Q: Which surface of the target, a hemerythrin-like domain-containing protein from a Flavobacteriales bacterium, does this minibinder cover?

Target sequence: MTKKAPQKRATELVSLSHEHHHALVFCVRLKKASQTTPEITQNYVRYFWENHISSHFDNEEKYLLHLIPTALLKEQFLSEHNEIRVLINKLLTSAEEVMNNALLLSEKLNQHIRFEERILFPEIEKFASKKELQAVALQLNKSADCPVFFPEFWK

Starting binder: MSKEELLEELKRLARKMRELFRRGIPLRNSEEHKDFISVIQIYADEDDDAADEVAEALFDNTRATSYEEFVEKTKEELGGKSELAREVIEVLEA

A model of the two together, with the target as the first chain:
């Protein structure tokens, strides 16, 4: 895969990229979990999962998967989604190592989003027809609302 | 798009965000704010730490009640930490 030069995101995928930006900020804030308790950290991860990232992953799997041009990219996409789901479940169901798991989640989600933005989406844009992209856009909602969580422990 | 074209797009979006405040339209959840952050991610050219820092600050301050408050709080939070932060503040202040 060639590194993509600074290029505009296909209009049909912009809403997903907006959601990616929310998730990147979530990752930055989650790295500051040491400023708060394990319980608040778990509540923050639960909030973001339930209100933002779960539906984002579901929509990508439902509407983008068939447009991914190679088996290798499909495998990475699905594997990283599963890895993140497993880690979130572990973090939410066990008080043990909440802070270490929060840092790991921050790293894994950040890496996954950059994979999608820098590799996956460009390959989809390169090989999907305009008609296929437009069909995806009809299924996607407008960009998600900005996340809101209290306490703002990252400040 | 070239860096110069991206910079012009950032300036255009900053003007649109300023207009939202003048019209009493919330910056929070606006397409202009979202698009501004999208262009910053491209403009940063894989300087990930700087891009993340700037995006966090731009999201942290969307509850500001005026464009001037938004810019001042964002500038305070960024503190000149990176060249990207400095460039973004210059765009917002222009």
């Amino acid at each position: 895969m060639t590194k993509k030069a600074p290029q505009k995101r296909a209009t049909e995928l912009v809403s997903l990229s907006h959601e990616h930006h929310h998730a990147l900020v979530f990752c930055v804030r989650l790295k500051k979990a040491s400023q708060t308790t394990p319980e608040i950290t778990q509540n923050y991860v639960r909030y973001f999962w339930e209100n933002h990232i779960s539906s984002h992953f579901d929509n990508e799997e439902k509407y983008l998967l068939h447009l991914i041009p190679t088996a290798l990219l499909k495998e990475q996409f699905l594997s990283e989604h599963n890895e993140i789901r497993v880690l979130i479940n572990k973090l939410l169901t066990s008080a043990e190592e909440v802070m270490n798991n929060a840092l790991l989640l921050s790293e894994k989600l950040n890496q996954h989003i950059r994979f999608e933005e820098r590799i996956l989406f460009p390959e989809i844009e390169k090989f999907a027809s305009k008609k296929e992209l437009q069909a995806v856009a009809l299924q996607l909602n407008k960009s998600a609302d900005c996340p809101v969580f209290f306490p703002e422990f990252w400040k | 798009m070239s860096k110069e074209e991206l910079l012009e797009e950032l300036k255009r979006l900053a003007r649109k965000m300023r207009e939202l405040f003048r019209r009493g339209i919330p910056l929070r959840n606006s397409e202009e704010h979202k698009d501004f952050i999208s262009v910053i991610q491209i403009y940063a050219d894989e300087d990930d730490d700087a891009a993340d820092e700037v995006a966090e600050a731009l999201f942290d301050n969307t509850r500001a009640t005026s464009y001037e408050e938004f810019v001042e709080k964002t500038k305070e939070e960024l503190g000149g930490k990176s060249e990207l932060a400095r460039e973004v503040i210059e765009v917002l202040e222009a």

A: It covers a helical face running from target H18 to K32, a neighboring patch around R114 and R118, and loops near both ends of the target chain. The binder meets them mainly with its second and third helices. All structures here are predicted, and every binding verdict is computed from their interfaces rather than measured. Each variant is built on the baseline, meaning the best design so far, and compared with it.

Q: Would you classify the binder mutation I37V as enhancing, neutral or detrimental for affinity?

A: Enhancing, by prediction, so V37 enters the baseline. On helix 2, isoleucine and valine both rest against target H21. The smaller side chain may fit the histidine more comfortably, but the contacts alone don't explain the gain.

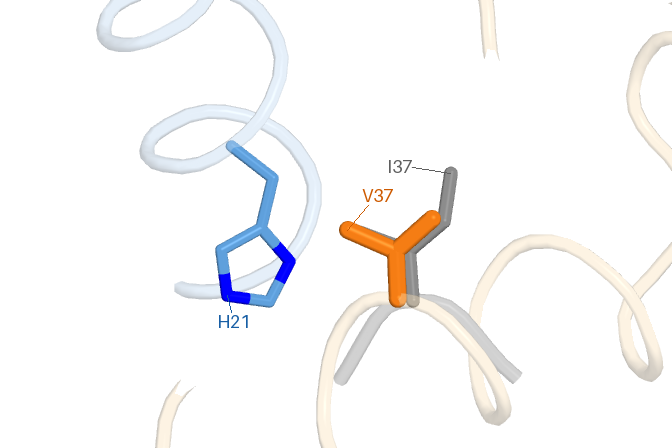
I37V beside target H21, with the old side chain in gray, the new one in orange and target residues in blue. The close-ups each come from a single predicted structure, whose polar contacts are dashed; a bond that most other predictions lack is treated as absent in the text.

Q: Is the N29V, D48W variant predicted to strengthen or weaken binding?

A: To weaken it greatly, and the variant cannot be placed reliably on the target. The binder's loop residue N29 hydrogen-bonds to the backbone of target C146, while D48 on helix 3 forms salt bridges with target R114 and R118. Valine lacks the polar side chain and tryptophan lacks the charge, so either could be responsible.

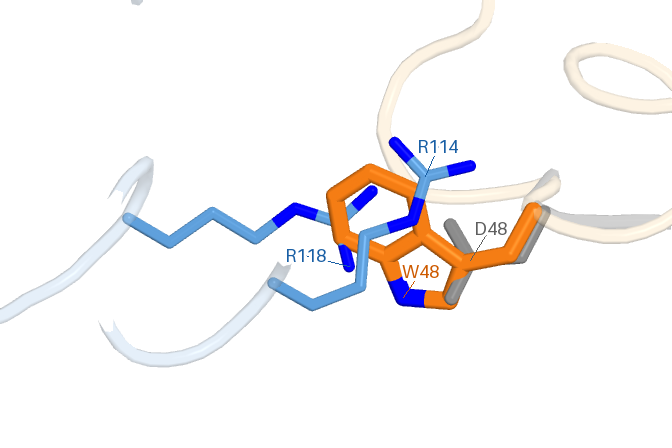
D48W near target R114 and R118, with the variant laid onto the earlier design's pose.

Q: Does V37S make the binder stick better?

A: No, predicted binding is worse. Serine still touches target H21 and adds a hydrogen bond to it, but elsewhere the binder loses contacts with target P6 and C146 while gaining others. A compact nonpolar group probably suits this spot better than a hydroxyl.

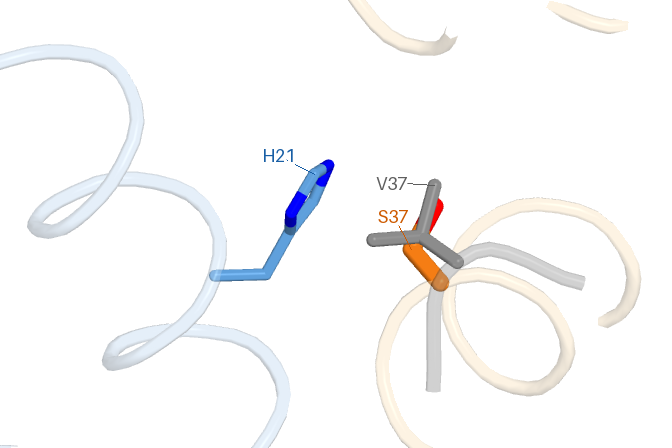
V37S next to target H21.

Q: Should I worry that S38P might wreck binding?

A: Yes, binding is predicted to worsen sharply, with no trustworthy placement of the binder. S38 hydrogen-bonds to target H21 from helix 2. Proline removes that hydroxyl and cannot donate the backbone hydrogen bond a helix needs, so it may also distort the binding surface.

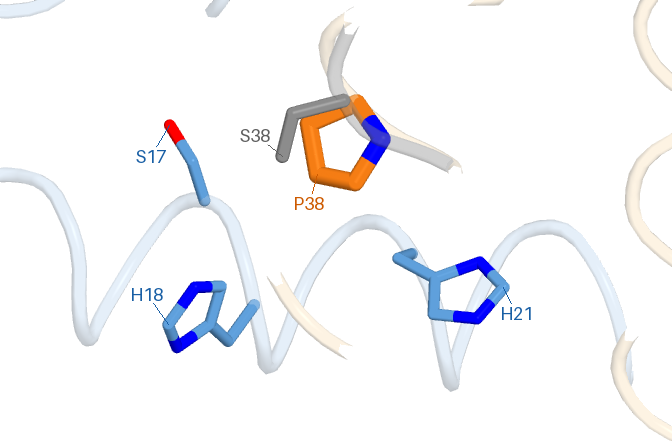
S38P with target S17, H18 and H21.

Q: Would S38Y bind better or worse than the baseline?

A: Far worse, in the prediction. Tyrosine lies against target R9, S17 and H21 and hydrogen-bonds to the R9 backbone, but serine's bond to H21 is gone. Both replacements suggest that this position needs a small polar group addressing the histidine.

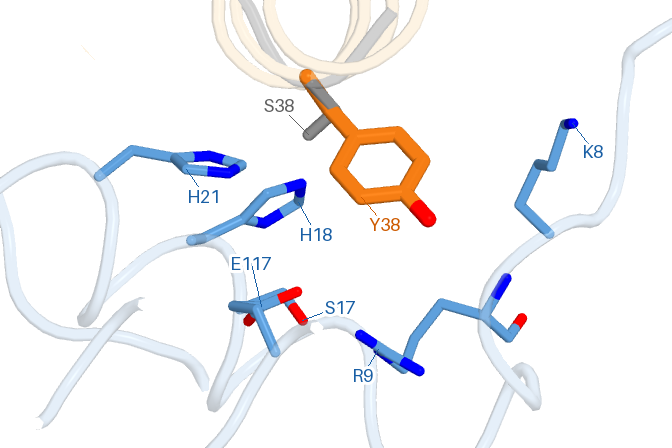
S38Y among target K8, R9, S17, H18, H21 and E117.

Q: Does D60E help or hurt?

A: It is predicted to hurt badly. On helix 3, D60 forms a salt bridge with target R29 and hydrogen-bonds to target W154 and K155. Glutamate pairs with R29 and K155, but loses those hydrogen bonds and approaches the negative target E152. Binder E56 also switches its salt bridge from target K32 to R29. One extra methylene seems enough to upset this polar network.

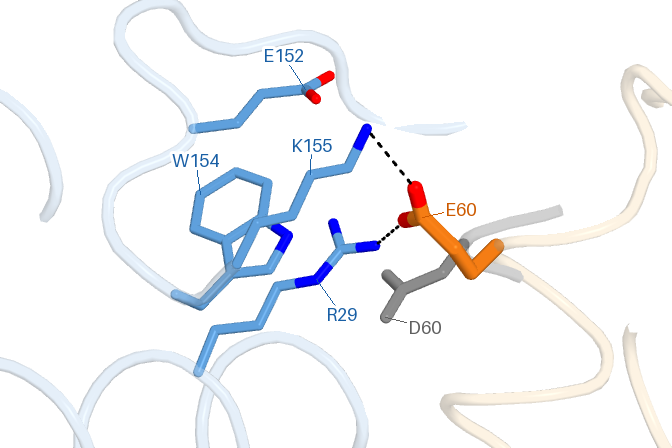
D60E with target R29, E152, W154 and K155.

Q: How would you classify E46K together with F59V?

A: As strongly detrimental to predicted affinity, leaving the binder's position uncertain. E46, in a binder loop, lies against target R118, where lysine would bring like charges together. F59 on helix 3 covers target H22, V25 and C146, which valine is probably too short to span. Their effects can't be separated here.

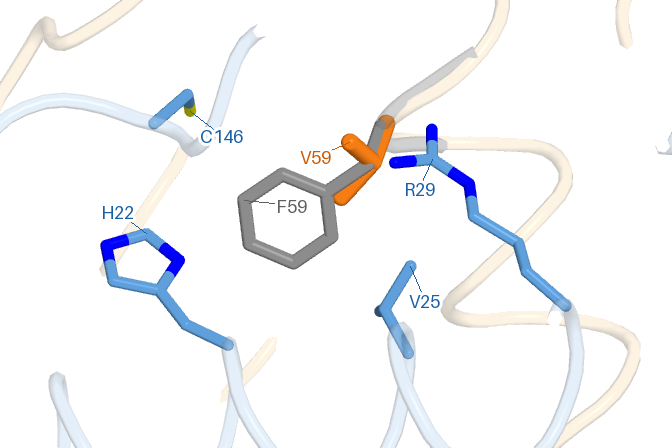
F59V near target H22, V25, R29 and C146.

Q: Is A51Q expected to strengthen or weaken the interaction?

A: To weaken it considerably. A51 on helix 3 only grazes target R114. Glutamine hydrogen-bonds to that arginine, but binder Q41 loses its own bond to it, and binder R28 loses one to target C146. The longer side chain may intrude on an arginine that already has partners.

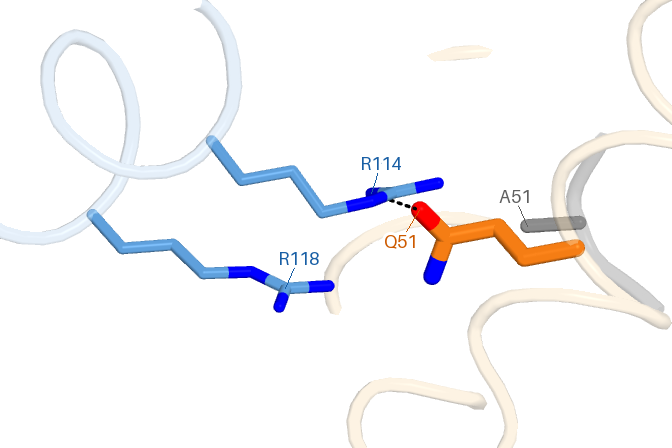
A51Q beside target R114 and R118.

Q: Do F59Y and D60N together improve the binder's grip?

A: Yes, predicted binding improves, and both join V37 in the baseline. Tyrosine keeps the ring's contacts with target H22, V25 and C146 and adds a hydrogen bond to H22. Asparagine, about the size of aspartate, preserves the bonds to target W154 and K155 and meets R29 with a hydrogen bond in place of the salt bridge. Neither mutation can be credited alone.

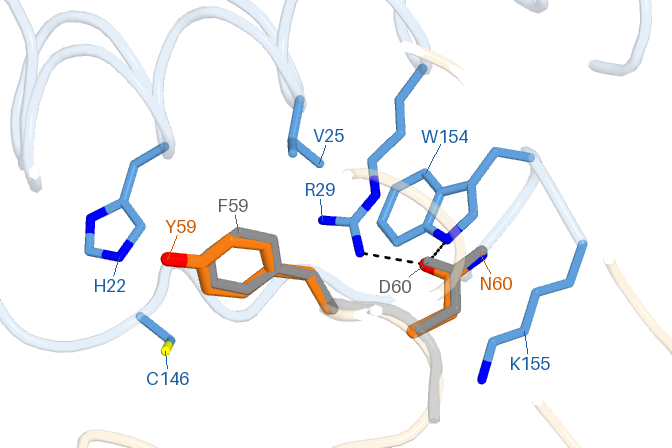
F59Y and D60N with target H22, V25, R29, C146, W154 and K155.

Q: Is there reason to fear for binding with K34L and A55L?

A: No, predicted binding is about the same, and the baseline stays. L34 on helix 2 keeps lysine's contact with target H18 but drops its hydrogen bond to the target A144 backbone. L55 on helix 3 meets target L24 and V25, where alanine only brushes V25. Added nonpolar contact may offset lost polar bonds, including the one from binder N60 to target W154.

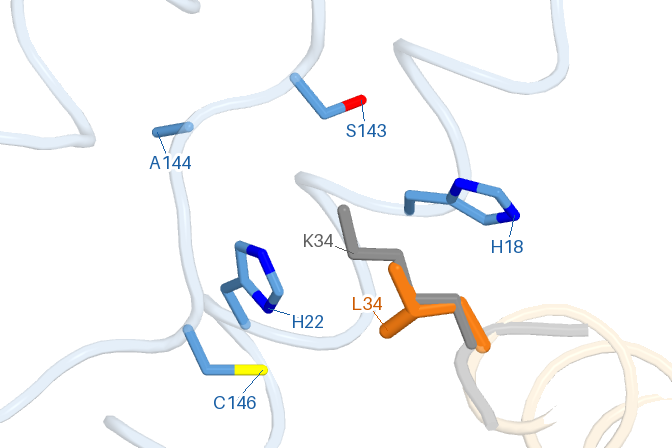
K34L near target H18, H22, S143, A144 and C146.

Q: Would the Q41V, D52E variant do better or worse than the baseline?

A: Neither; it is modelled as about equal and is not kept. V41 on helix 2 still touches target H21 but gives up glutamine's hydrogen bond to target R114. E52 on helix 3 does what aspartate does, contacting target V28, hydrogen-bonding to N110 and pairing with R114. That preserved role may explain the tolerance.

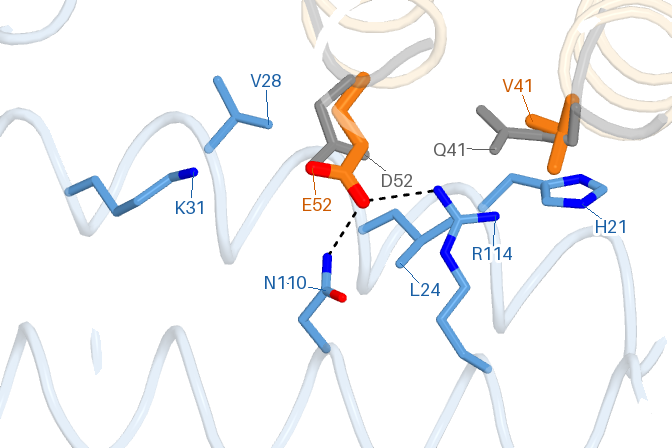
Q41V and D52E with target H21, L24, V28, K31, N110 and R114.

Q: Does Y59V with N60D help or hurt?

A: It hurts predicted binding severely. Valine touches only target V25, abandoning H22 and C146. D60 restores the salt bridge to target R29 and keeps the bonds to W154 and K155. Since an earlier baseline carries D60 alongside F59, the missing aromatic ring is the likelier cause.

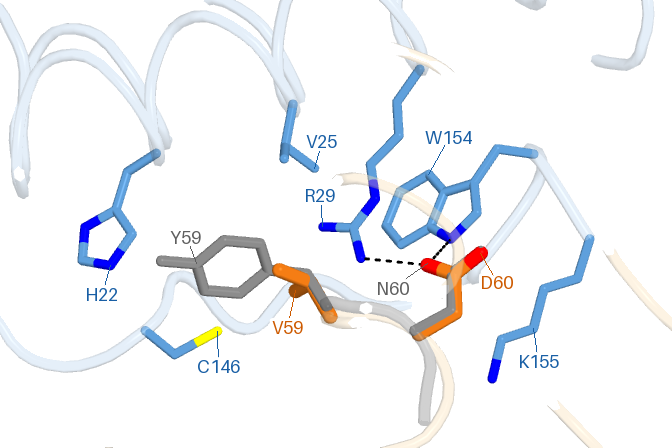
Y59V and N60D with target H22, V25, R29, C146, W154 and K155.

Q: Is D45G enhancing, neutral or detrimental?

A: Strongly detrimental, as computed. D45 sits in the loop between binder helices 2 and 3, with no consistent target contact. Glycine gains a backbone hydrogen bond to target R118, while binder E46 loses touch with that residue. The contacts don't explain so large a drop, though glycine might loosen the loop.

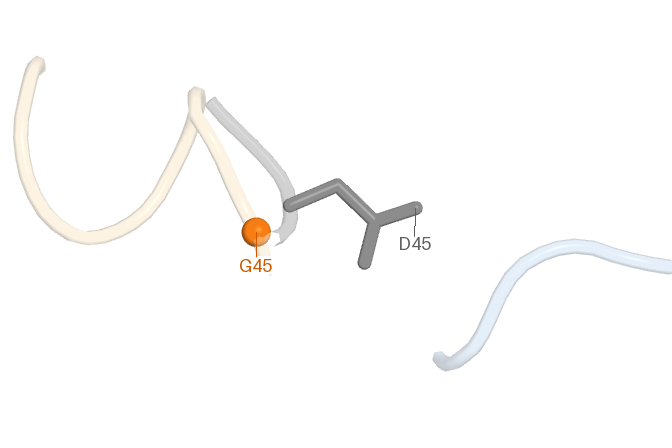
D45G, with no target residue close enough to be drawn.

Q: Is E56M predicted to make binding stronger or weaker?

A: Much weaker. E56 on helix 3 lies across target V28 and R29 and forms a salt bridge with K32. Methionine covers V25 as well, but cannot pair with the lysine, and binder D52 and N60 lose hydrogen bonds to target N110 and R29. Extra nonpolar contact apparently doesn't repay those losses.

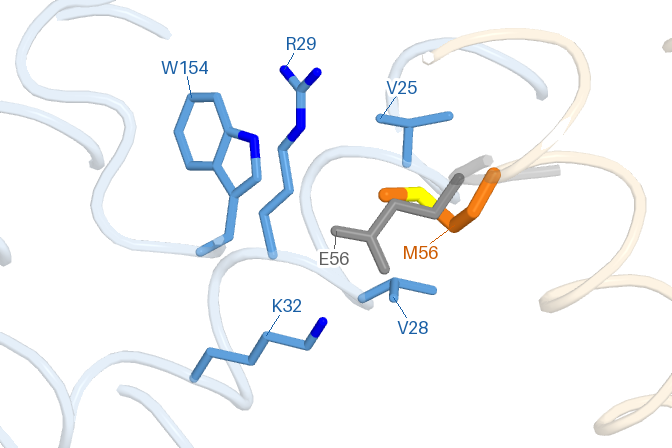
E56M with target V25, V28, R29, K32 and W154.

Q: Does Q41F make the binder hold on better?

A: Yes, predicted binding improves, and F41 is carried forward. Phenylalanine gives up the hydrogen bond to target R114 but spans both H21 and L24, a surface plausibly suited to a broad nonpolar ring. The valine variant, which reaches only H21, shows no gain. Binder E31 and K34 also pick up hydrogen bonds to target S143, which may contribute.

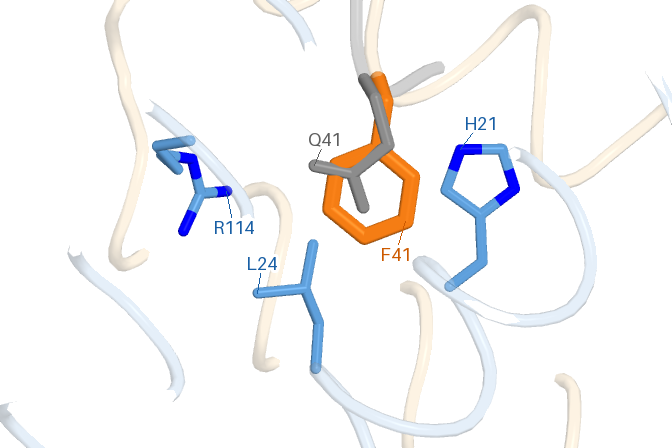
Q41F with target H21, L24 and R114.

Q: Should I be concerned about E56Y?

A: No, it seems to leave predicted binding alone, so the baseline keeps E56. Tyrosine loses the salt bridge, but lies along target V28, R29, K32 and W154 and hydrogen-bonds to the W154 backbone. Those contacts may compensate in a way methionine's do not.

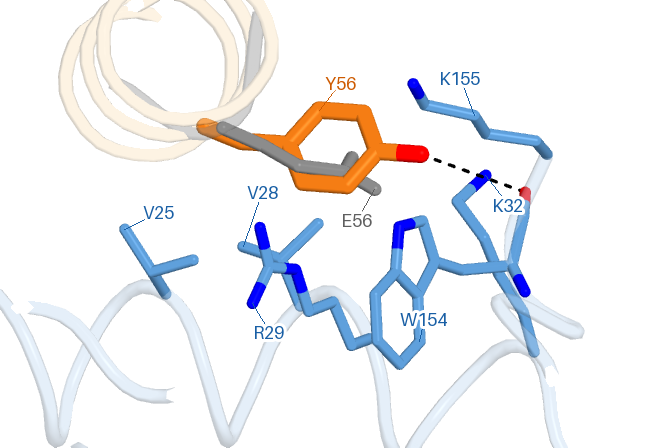
E56Y with target V25, V28, R29, K32, W154 and K155.

Q: Would N61H bind better or worse than the baseline?

A: Neither; the prediction is about the same, and N61 stays. On helix 3, neither asparagine nor histidine makes lasting contact with the target. Some contacts shift around target S143 to C146, with little net effect.

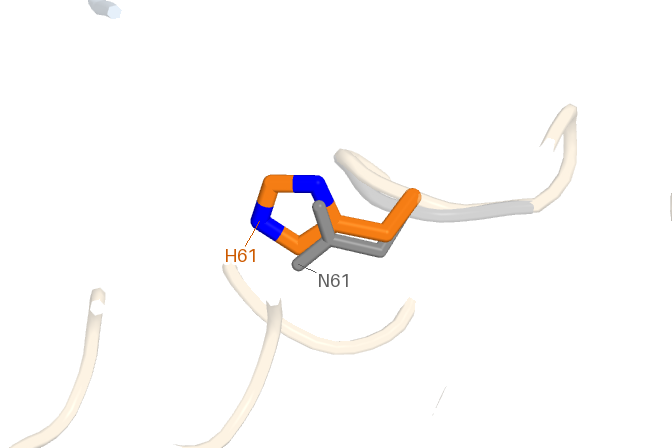
N61H, with no target residue near enough to show.

Q: Does E56Q help or hurt?

A: It is predicted to hurt greatly, and no dependable binding arrangement emerges. Glutamine has nearly glutamate's shape but no charge to pair with target K32. Taken with methionine and tyrosine, this suggests that the position needs either the salt bridge or a substantial replacement, such as tyrosine's reach to K32 and W154.

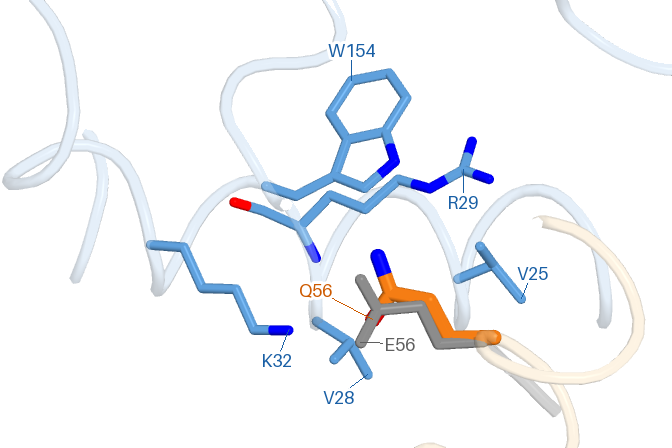
E56Q laid onto the earlier design's pose, near target V25, V28, R29, K32 and W154.

Q: Which design is best overall?

A: The one carrying I37V, Q41F, F59Y and D60N. Its predicted binding is far better than the starting design's, and its interface is modelled with confidence.

Final binder: MSKEELLEELKRLARKMRELFRRGIPLRNSEEHKDFVSVIFIYADEDDDAADEVAEALYNNTRATSYEEFVEKTKEELGGKSELAREVIEVLEA

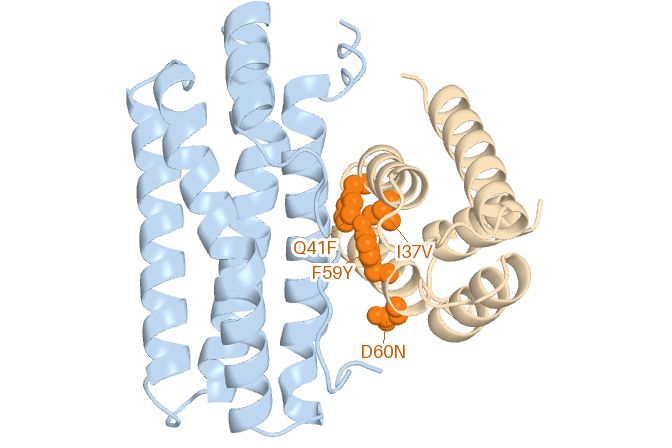
The whole final complex, with the target in pale blue, the binder in pale orange and side chains that differ from the start as orange spheres.

Q: What does this target want from a binder?

A: On helix 2, the predictions favor surrounding target H21 with a compact nonpolar residue at 37, a hydrogen-bonding serine at 38 and an aromatic ring at 41 that also reaches target L24.

On helix 3, they favor a ring at 59 across target H22, V25 and C146, and a short polar residue at 60 for target R29, W154 and K155. Tyrosine with asparagine is the best pairing tried. Acidic residues at 48, 52 and 56 face target R114, R118 and K32, although D48 is never changed alone and tyrosine can stand in at 56.

The predictions argue against serine at 37, proline or tyrosine at 38, glycine at 45, glutamine at 51, methionine or glutamine at 56, glutamate at 60 and probably valine at 59. A new hydrogen bond is no guarantee of better predicted binding, especially when existing contacts are lost along the way.